# A minibinder against a Nocardia DNA repair methyltransferase

The surface covered by this binder lay near the C-terminus of methylated-DNA--[protein]-cysteine S-methyltransferase from Nocardia. It comprised a short helix, the loop leading into it and the tail that followed. All structures and effects on binding described here were computed, and none was measured.

Target sequence: MSSVAVAEFDTAIGLCAVAWTDAGVVQFRLPAVGRQPGGESGGDESGRDGTGGRDLPALRRGSGSVPAERIRYVEPSGVMADAVTAIRAHLTGTLDDLRWIPVDYRAQPEFHRAVYDITRAIDPGHTLTYGEVAARAGAPGAAQAVGQALGRNPIPLIVPCHRVLAADHGLHGFSAPGGIATKARLLEIERTSGFGEPTLF

Starting binder, 77 residues: MEEARRLLRKLFELARERGAIKYSDEEIDELVEDIVEEAEDDEEAEEFAKIVLRYLARQNGIEIPDEKLEEAIEEVR

Backbone model:
């Protein structure tokens, strides 16, 4: 297994990181602003987050952590420099579907990869329900399994799990880093339609 | 975070009373817990609640200006 390249960079929503190999992006990290959904919350209450530049989640590939000796922090070049530029622009409202960025989630289970493929086709400003994604993945009725797959999404934003909503249009079940406030924030940046004409509160 | 939970619950209950959201008591409880899990401290939980409430209100066709969000939080504090 080759080493993993990582670049950290500031965005309008905080510090992000991208991790990649020769095969493409293997992880994207949104700013951690508190406890992580999905079982990683226990130890962080000990006060380890300690700075205004919040710690990023541990780098993962498949089910395991990447050993520190295989991680190389580098300045992105080529397509990865272009990706960082596009992500920064996207998060300020100059939207990009980001589908041109090479990704590698082959280490993920077959069902998860199918879910990520479908999710990646959702344009900014548009959404699908978990049930619609399940049906397109060949597993109608498996909305909960879709939620689990999206909760383990290693490449949020580039694989836009925030664009998948519950059938009741609530924010339940969002498990990507950042949680439901991050989901709402990304949807607002992308000017997600379907809310109807506003009436002042 | 216990104080934040009470404040956030009151905020979403007020928003429901005023027609901005259509959530049951159980759904409000779940929403509050999700926000508190995401937030680092009480101040951040309040900030996240404003973001989430604005989003949810827009689903019902209601725009809540920042000034009104701040007024609502102070009203229930």
């Amino acid at each position: 297994m080759s080493s993993v390249a990582v670049a950290e960079f500031d965005t309008a929503i905080g510090l992000c990181a991208v991790a990649w190999t020769d095969a493409g992006v293997v992880q994207f990290r949104l700013p951690a602003v508190g406890r992580q959904p999905g079982g990683e919350s226990g130890g962080d209450e000990s006060g380890r987050d300690g700075t205004g530049g919040r710690d990023l989640p541990a780098l993962r590939r498949g089910s395991g952590s990447v050993p520190a000796e295989r991680i190389r922090y580098v300045e992105p070049s080529g397509v990865m420099a272009d990706a960082v530029t596009a992500i920064r622009a996207h998060l300020t409202g100059t939207l990009d579907d980001l589908r041109w960025i090479p990704v590698d989630y082959r280490a993920q289970p077959e069902f998860h990869r199918a879910v990520y493929d479908i999710t990646r086709a959702i344009d900014p400003g548009h959404t699908l329900t978990y049930g619609e994604v399940a049906a397109r993945a060949g597993a109608p009725g498996a909305a909960q399994a879709v939620g689990q797959a999206l909760g383990r999404n290693p490449i949020p934003l580039i694989v836009p799990c925030h664009r998948v909503l519950a059938a009741d249009h609530g924010l339940h079940g969002f498990s990507a880093p950042g949680g439901i406030a991050t989901k709402a924030r990304l949807l607002e940046i992308e000017r997600t339609s379907g809310f109807g004409e506003p009436t002042l509160f | 975070m216990e104080e934040a939970r009470r404040l956030l619950r009151k905020l979403f209950e007020l928003a429901r009373e005023r027609g901005a959201i259509k959530y049951s008591d159980e759904e409000i409880d779940e929403l509050v817990e999700d926000i508190v899990e995401e937030a680092e401290d009480d101040e951040e939980a309040e900030e996240f609640a404003k973001i989430v409430l604005r989003y949810l209100a827009r689903q019902n066709g209601i725009e809540i200006p920042d000034e009104k969000l701040e007024e609502a939080i102070e009203e229930v504090r």

The binder's second helix lay against the target's His172 and Ile180, while its third crossed Leu171, Ala181 and Ala184 and reached Glu188. Its first helix and loop residues met the target's tail at Thr199 and Phe201. Each variant was built on the running best, initially this starting design, and compared with it.

## The edges of the interface

The first variant combined Arg18 to Tyr with Ala39 to Tyr, and the prediction was a large loss of binding. Arg18, in the binder's first helix, had rested against the target's Phe201, while Ala39, in a loop, had grazed the target's Gly34. The variant could not be placed reliably on the target, and neither replacement could be blamed individually.

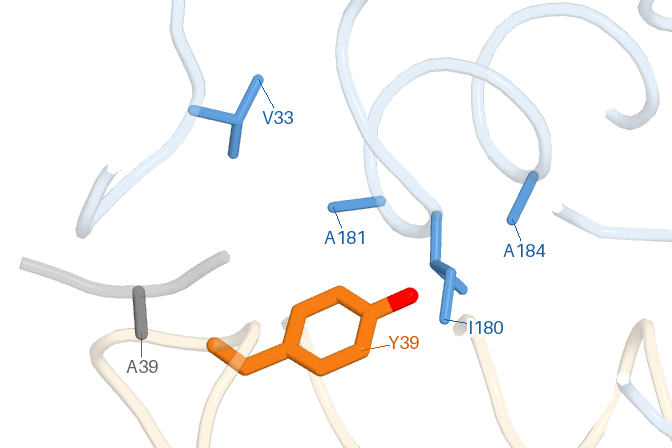
Ala39 to Tyr near the target's Val33, Ile180, Ala181 and Ala184, with the old side chain gray, the new one orange and target residues blue. These views use one predicted model apiece and draw its polar contacts as dashes; the discussion ignores those that don't recur across predictions.

Given Arg18 to Ile alone, the binder was expected to bind about as well as before. Isoleucine made no lasting contact, and the binder shifted, drawing its Ala20 and Ile64 off the target's Phe201 while its Glu40 and Glu44 formed salt bridges with the target's Arg35. These changes may have offset each other, and Arg18 was retained.

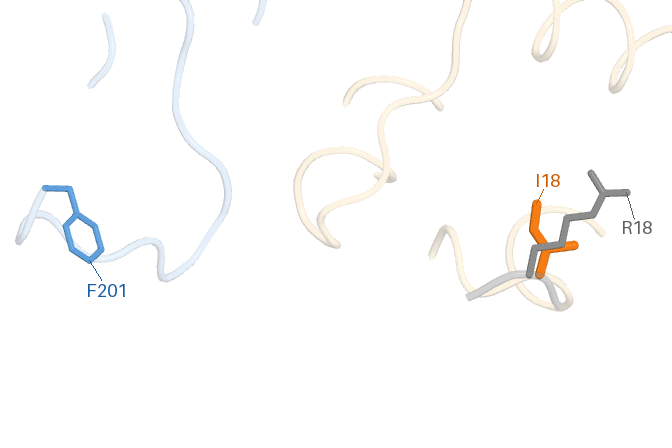
Arg18 to Ile, shown with the target's Phe201.

Arg58 to Tyr with Pro65 to Asn was a probable impairment. Arg58, in the third helix, had formed a salt bridge with the target's Glu188 and leaned on Phe195, whereas tyrosine only brushed Thr192 and Gly194. Neither residue at loop position 65 engaged the target steadily. Losing the charge pair was a plausible cause, though the replacements were not tested separately.

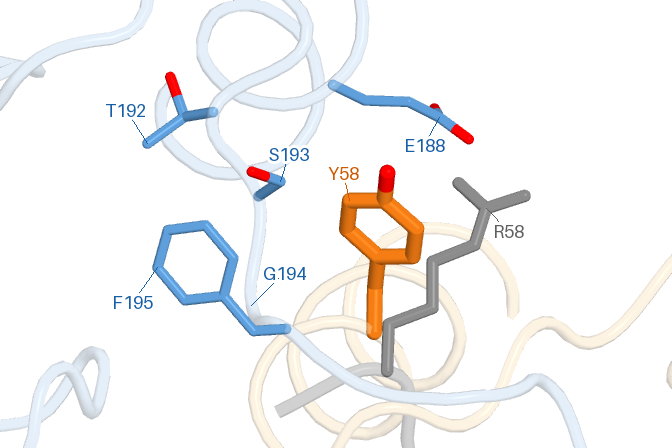
Arg58 to Tyr among the target's Glu188, Thr192, Gly194 and Phe195.

Taken on its own, Glu44 to Tyr appeared to disfavor binding strongly in the model. This third-helix glutamate had no stable contact with the target, yet the variant yielded no trustworthy arrangement of the complex. The contacts did not explain the loss.

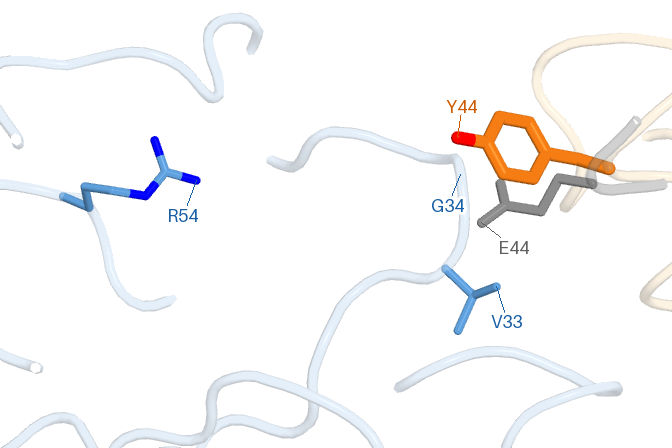
Glu44 to Tyr, shown with the target's Val33, Gly34 and Arg54.

The Glu37 to Gln variant was predicted to be about as good a binder as the running best. Both side chains, in the second helix, just skimmed the target's Arg35, so the negative charge probably contributed little. The replacement was not kept.

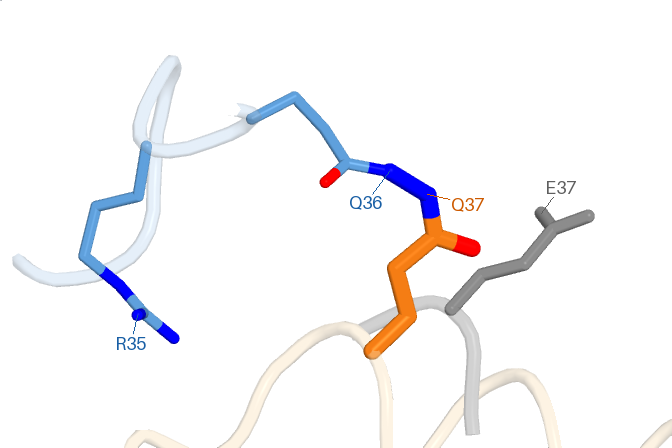
Glu37 to Gln beside the target's Arg35 and Gln36.

For Asn60 to Phe together with Glu63 to His, the predicted call was reduced binding. Phenylalanine gave the end of the third helix a new contact with the target's His169, and histidine, like glutamate before it, hydrogen-bonded to Thr199 through the backbone. The binder's Lys68 reached the target's Phe201, but its Ile35 left Ile180. The added contacts at the rim may not have made up for that more central one.

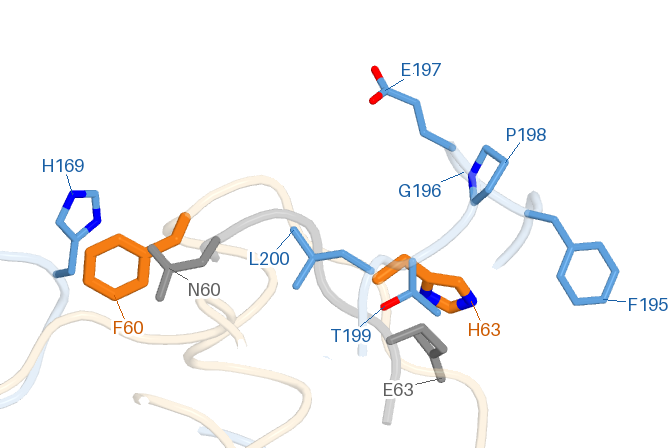
Asn60 to Phe and Glu63 to His near the target's His169, Pro198 and Thr199.

## The target's helix and the loop before it

With Glu38 to Ser, the binder was expected to bind the target worse. Glu38, in the second helix, had hydrogen-bonded to the backbone of the target's Ile180, Ala181 and Thr182, and to the Thr182 side chain. These residues begin a helix, where exposed backbone NH groups welcome a negative charge. Serine, probably too short to cap that helix, lost these bonds and met the target's Gly178 and Arg35 as the binder shifted.

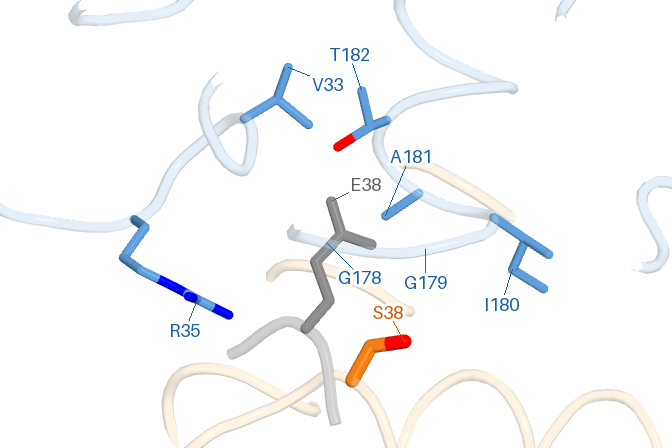
Glu38 to Ser by the target's Arg35, Gly178, Ile180, Ala181 and Thr182.

Tyr55 to Trp, in the third helix, was a likely setback for binding. Tyrosine had nestled against the target's Leu171, Ala184 and Leu187. Tryptophan kept those partners, added Leu165 and Thr192, and hydrogen-bonded to the His169 backbone, while the binder's Arg58 lost the target's Phe195. The larger ring may have crowded its neighbors, but the contacts gave no clear explanation.

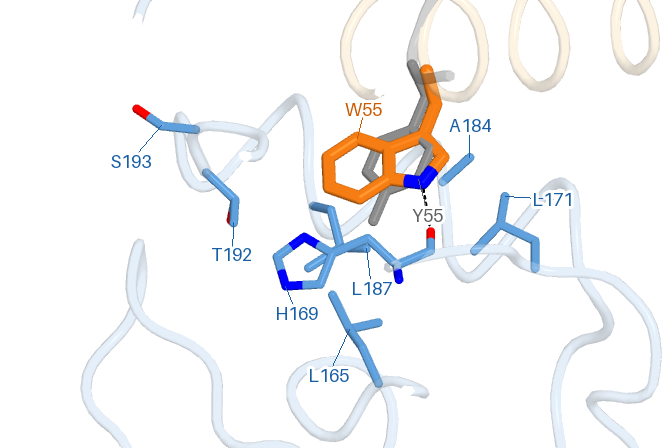
Tyr55 to Trp among the target's Leu165, His169, Leu171, Ala184, Leu187 and Thr192.

By itself, Leu31 to Tyr appeared to favor binding in the prediction. Leucine, in the second helix, had touched only the target's Ile180. Tyrosine also lay against Leu171 and His172, and hydrogen-bonded to His172 and the Leu171 backbone. A ring tipped with a hydroxyl seemed to suit this spot, where hydrophobic side chains border polar groups. Although the binder's Arg58 lost Phe195 here too, the variant became the running best.

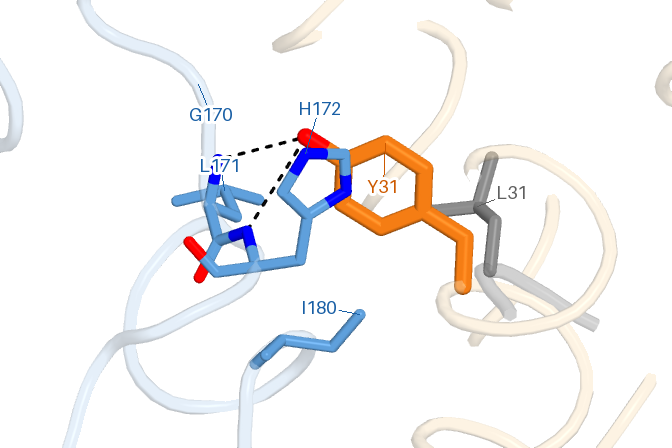
Leu31 to Tyr against the target's Leu171, His172 and Ile180.

The variant carrying Tyr23 to Val and Val52 to Ile was computed to be a far worse binder than the running best. Tyr23, in a loop, had grazed the target's Gly170, which valine did not reach. In the third helix, Val52 had touched the target's Ile180 and Ala181, but isoleucine kept only Ile180. The binder's Ile35 also left Ile180, and its Glu38 lost the bond to Ala181. Extra bulk may have disturbed a snug fit, though the loss of Tyr23 could have mattered as much.

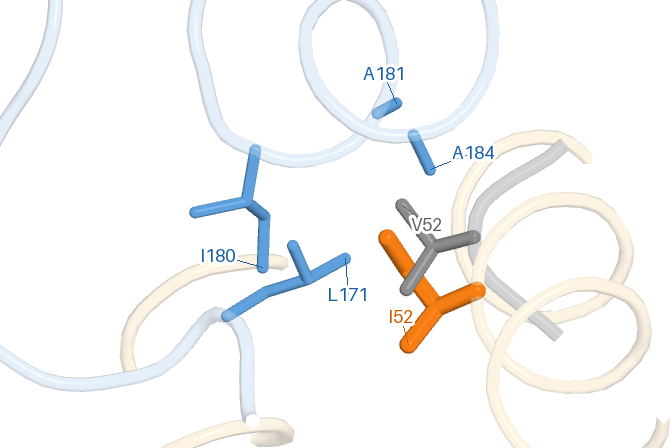
Val52 to Ile facing the target's Leu171, Ile180, Ala181 and Ala184.

For Phe48 to Ile, the computed verdict was weaker binding. Isoleucine preserved this third-helix position's contact with the target's Ala181 and added Val33. However, the binder's Asp34 and Ile35 came away from Ile180, and its Glu38 no longer rested against Ala181. The phenyl ring may have helped seat the neighboring second helix.

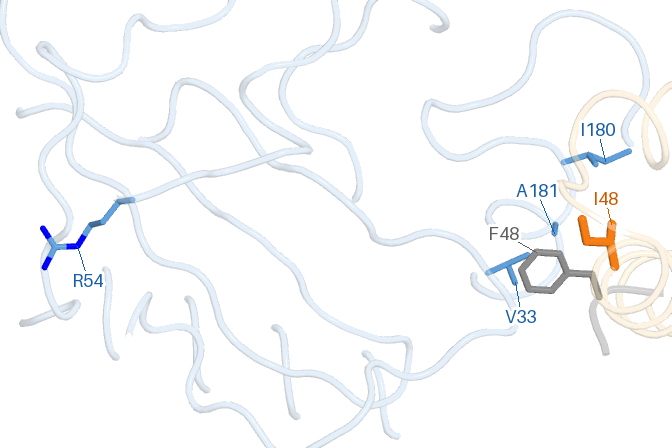
Phe48 to Ile near the target's Val33, Ile180 and Ala181.

Given Ala39 to Trp, the binder was expected to bind much worse. Alanine had no lasting target contact in the running best, but with tryptophan no dependable binding position emerged. Together with the earlier variant containing tyrosine here, this suggested that the loop beside Glu38 tolerated large rings poorly.

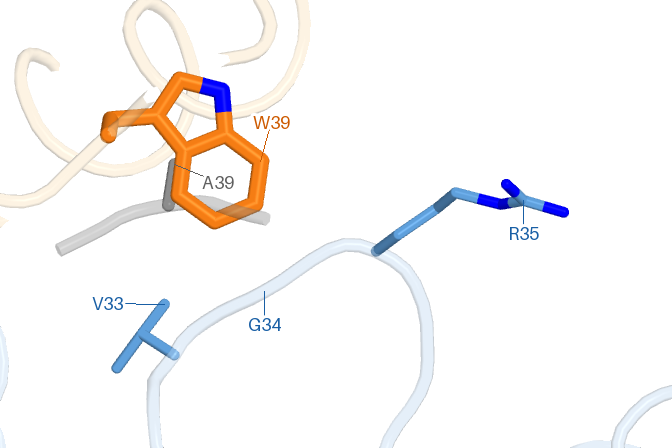
Ala39 to Trp near the target's Val33, Gly34 and Arg35.

Glu38 to Lys probably impaired binding. Lysine hydrogen-bonded to the target's Phe174 backbone and touched Gly178 and Gly179, but gave up glutamate's bonds to Ile180, Ala181 and Thr182. The binder's Tyr31 also lost the target's His172. Since neither short serine nor long, positive lysine could stand in, the carboxylate cap itself seemed to matter.

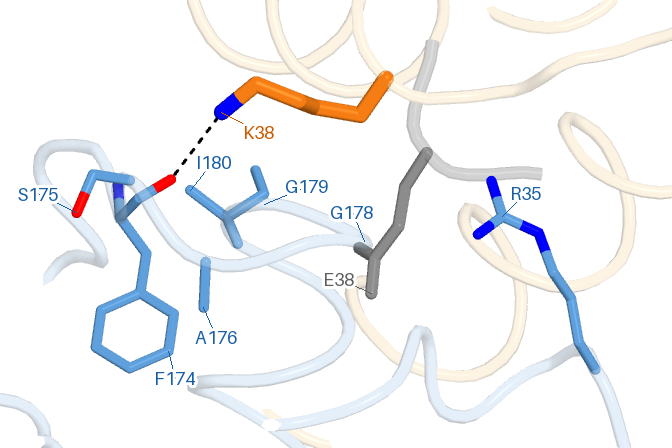
Glu38 to Lys by the target's Phe174, Gly178, Gly179 and Ile180.

## The target's tail and the flanks of the patch

Taken together, Glu44 to Asp and Ile62 to Val appeared to disfavor binding in the model. Aspartate formed a salt bridge with the target's Arg35, where glutamate had made no stable contact. Ile62, in the loop after the third helix, had lain against the target's Phe201, whereas the shorter valine only brushed Thr199. The lost hydrophobic contact may have outweighed the new charge pair, but neither was tested alone.

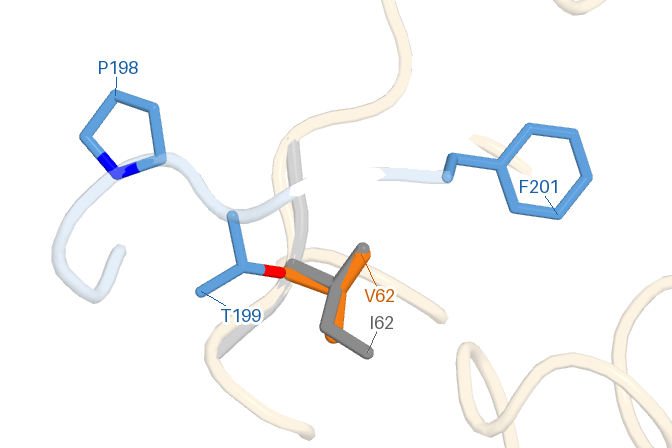
Ile62 to Val alongside the target's Pro198, Thr199 and Phe201.

The Glu27 to Ala variant was predicted to bind about as well as the running best and was not adopted. Glu27, in the second helix, had only skimmed the target's His172, and alanine made no steady contact. His172 exchanged its hydrogen bond with the binder's Tyr31 for one with Asp34, suggesting that it could accept different partners.

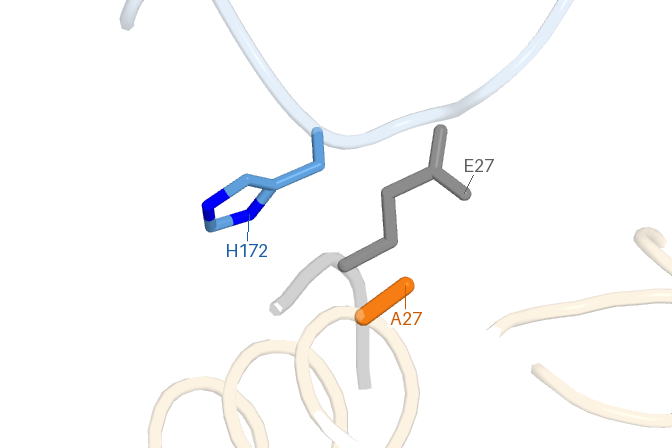
Glu27 to Ala beside the target's His172.

For Gln59 to Ala, the predicted call was enhanced binding. Glutamine, late in the third helix, had pressed against the target's His169, whereas alanine only lightly touched His169 and Phe195. The binder's Tyr55 now reached the target's Phe195, and its Phe48 reached Val33. The small, helix-favoring residue may have let its neighbors settle more closely. This became the running best.

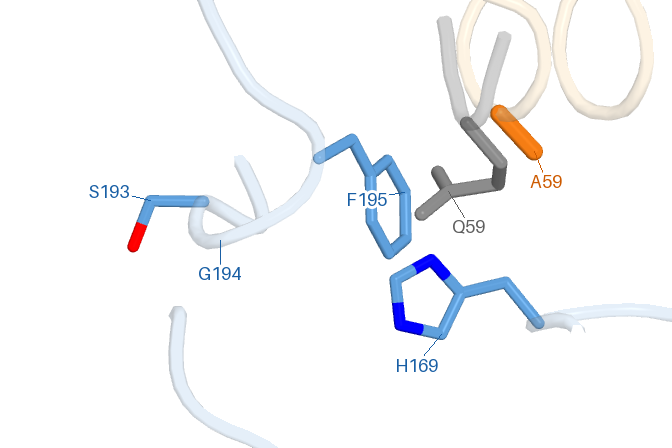
Gln59 to Ala near the target's His169 and Phe195.

Glu40 to Val with Ile51 to Val was a probable improvement in binding. Glu40, in a binder loop, had formed a salt bridge with the target's Arg54, while valine made no lasting contact. In the third helix, Val51 kept isoleucine's contacts with the target's Ala184 and Arg185, and the binder's Phe48 lost Val33. The contacts did not account for the gain or show which replacement supplied it. Both were carried forward.

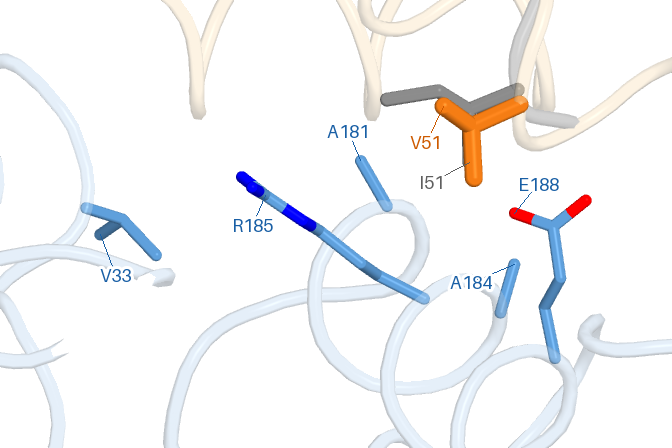
Ile51 to Val facing the target's Ala181, Ala184, Arg185 and Glu188.

## What this target wants from a binder

The best design overall carried Leu31 to Tyr, Glu40 to Val, Ile51 to Val and Gln59 to Ala. It had a confidently modelled interface and was predicted to bind far better than the starting design.

Final binder: MEEARRLLRKLFELARERGAIKYSDEEIDEYVEDIVEEAVDDEEAEEFAKVVLRYLARANGIEIPDEKLEEAIEEVR

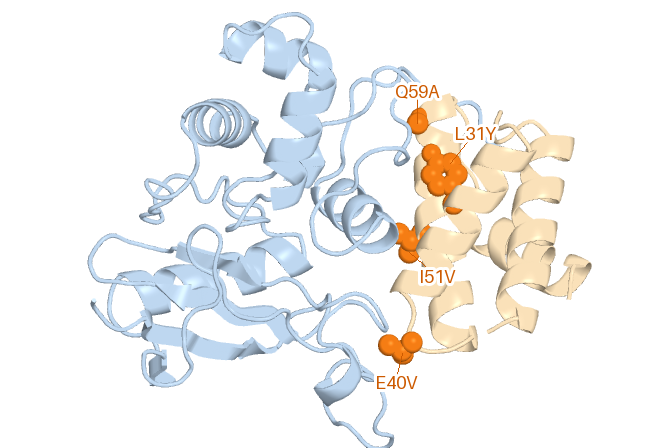
The final complex, with the target pale blue, the binder pale orange and side chains that differ from the start as orange spheres.

The predictions favored glutamate at binder position 38 to cap the target's helix at Ile180 to Thr182, and tyrosine at 31 to bridge Leu171, His172 and Ile180. Along the binder's third helix they favored phenylalanine at 48, tyrosine at 55 and a small alanine at 59. Evidence from paired replacements was less certain, but supported valines at 40, 51 and 52, arginine at 58 and isoleucine at 62. In the final model, the binder's Arg54 paired with the target's Glu188, and its Gly61 and Glu63 held the target's tail through backbone hydrogen bonds.

The predictions argued against removing the carboxylate at 38, placing large aromatic rings at 39 or 44, and enlarging Tyr55 to tryptophan. They favored a close fit around the target's Leu171, Ile180 and Ala181 over simply adding contacts.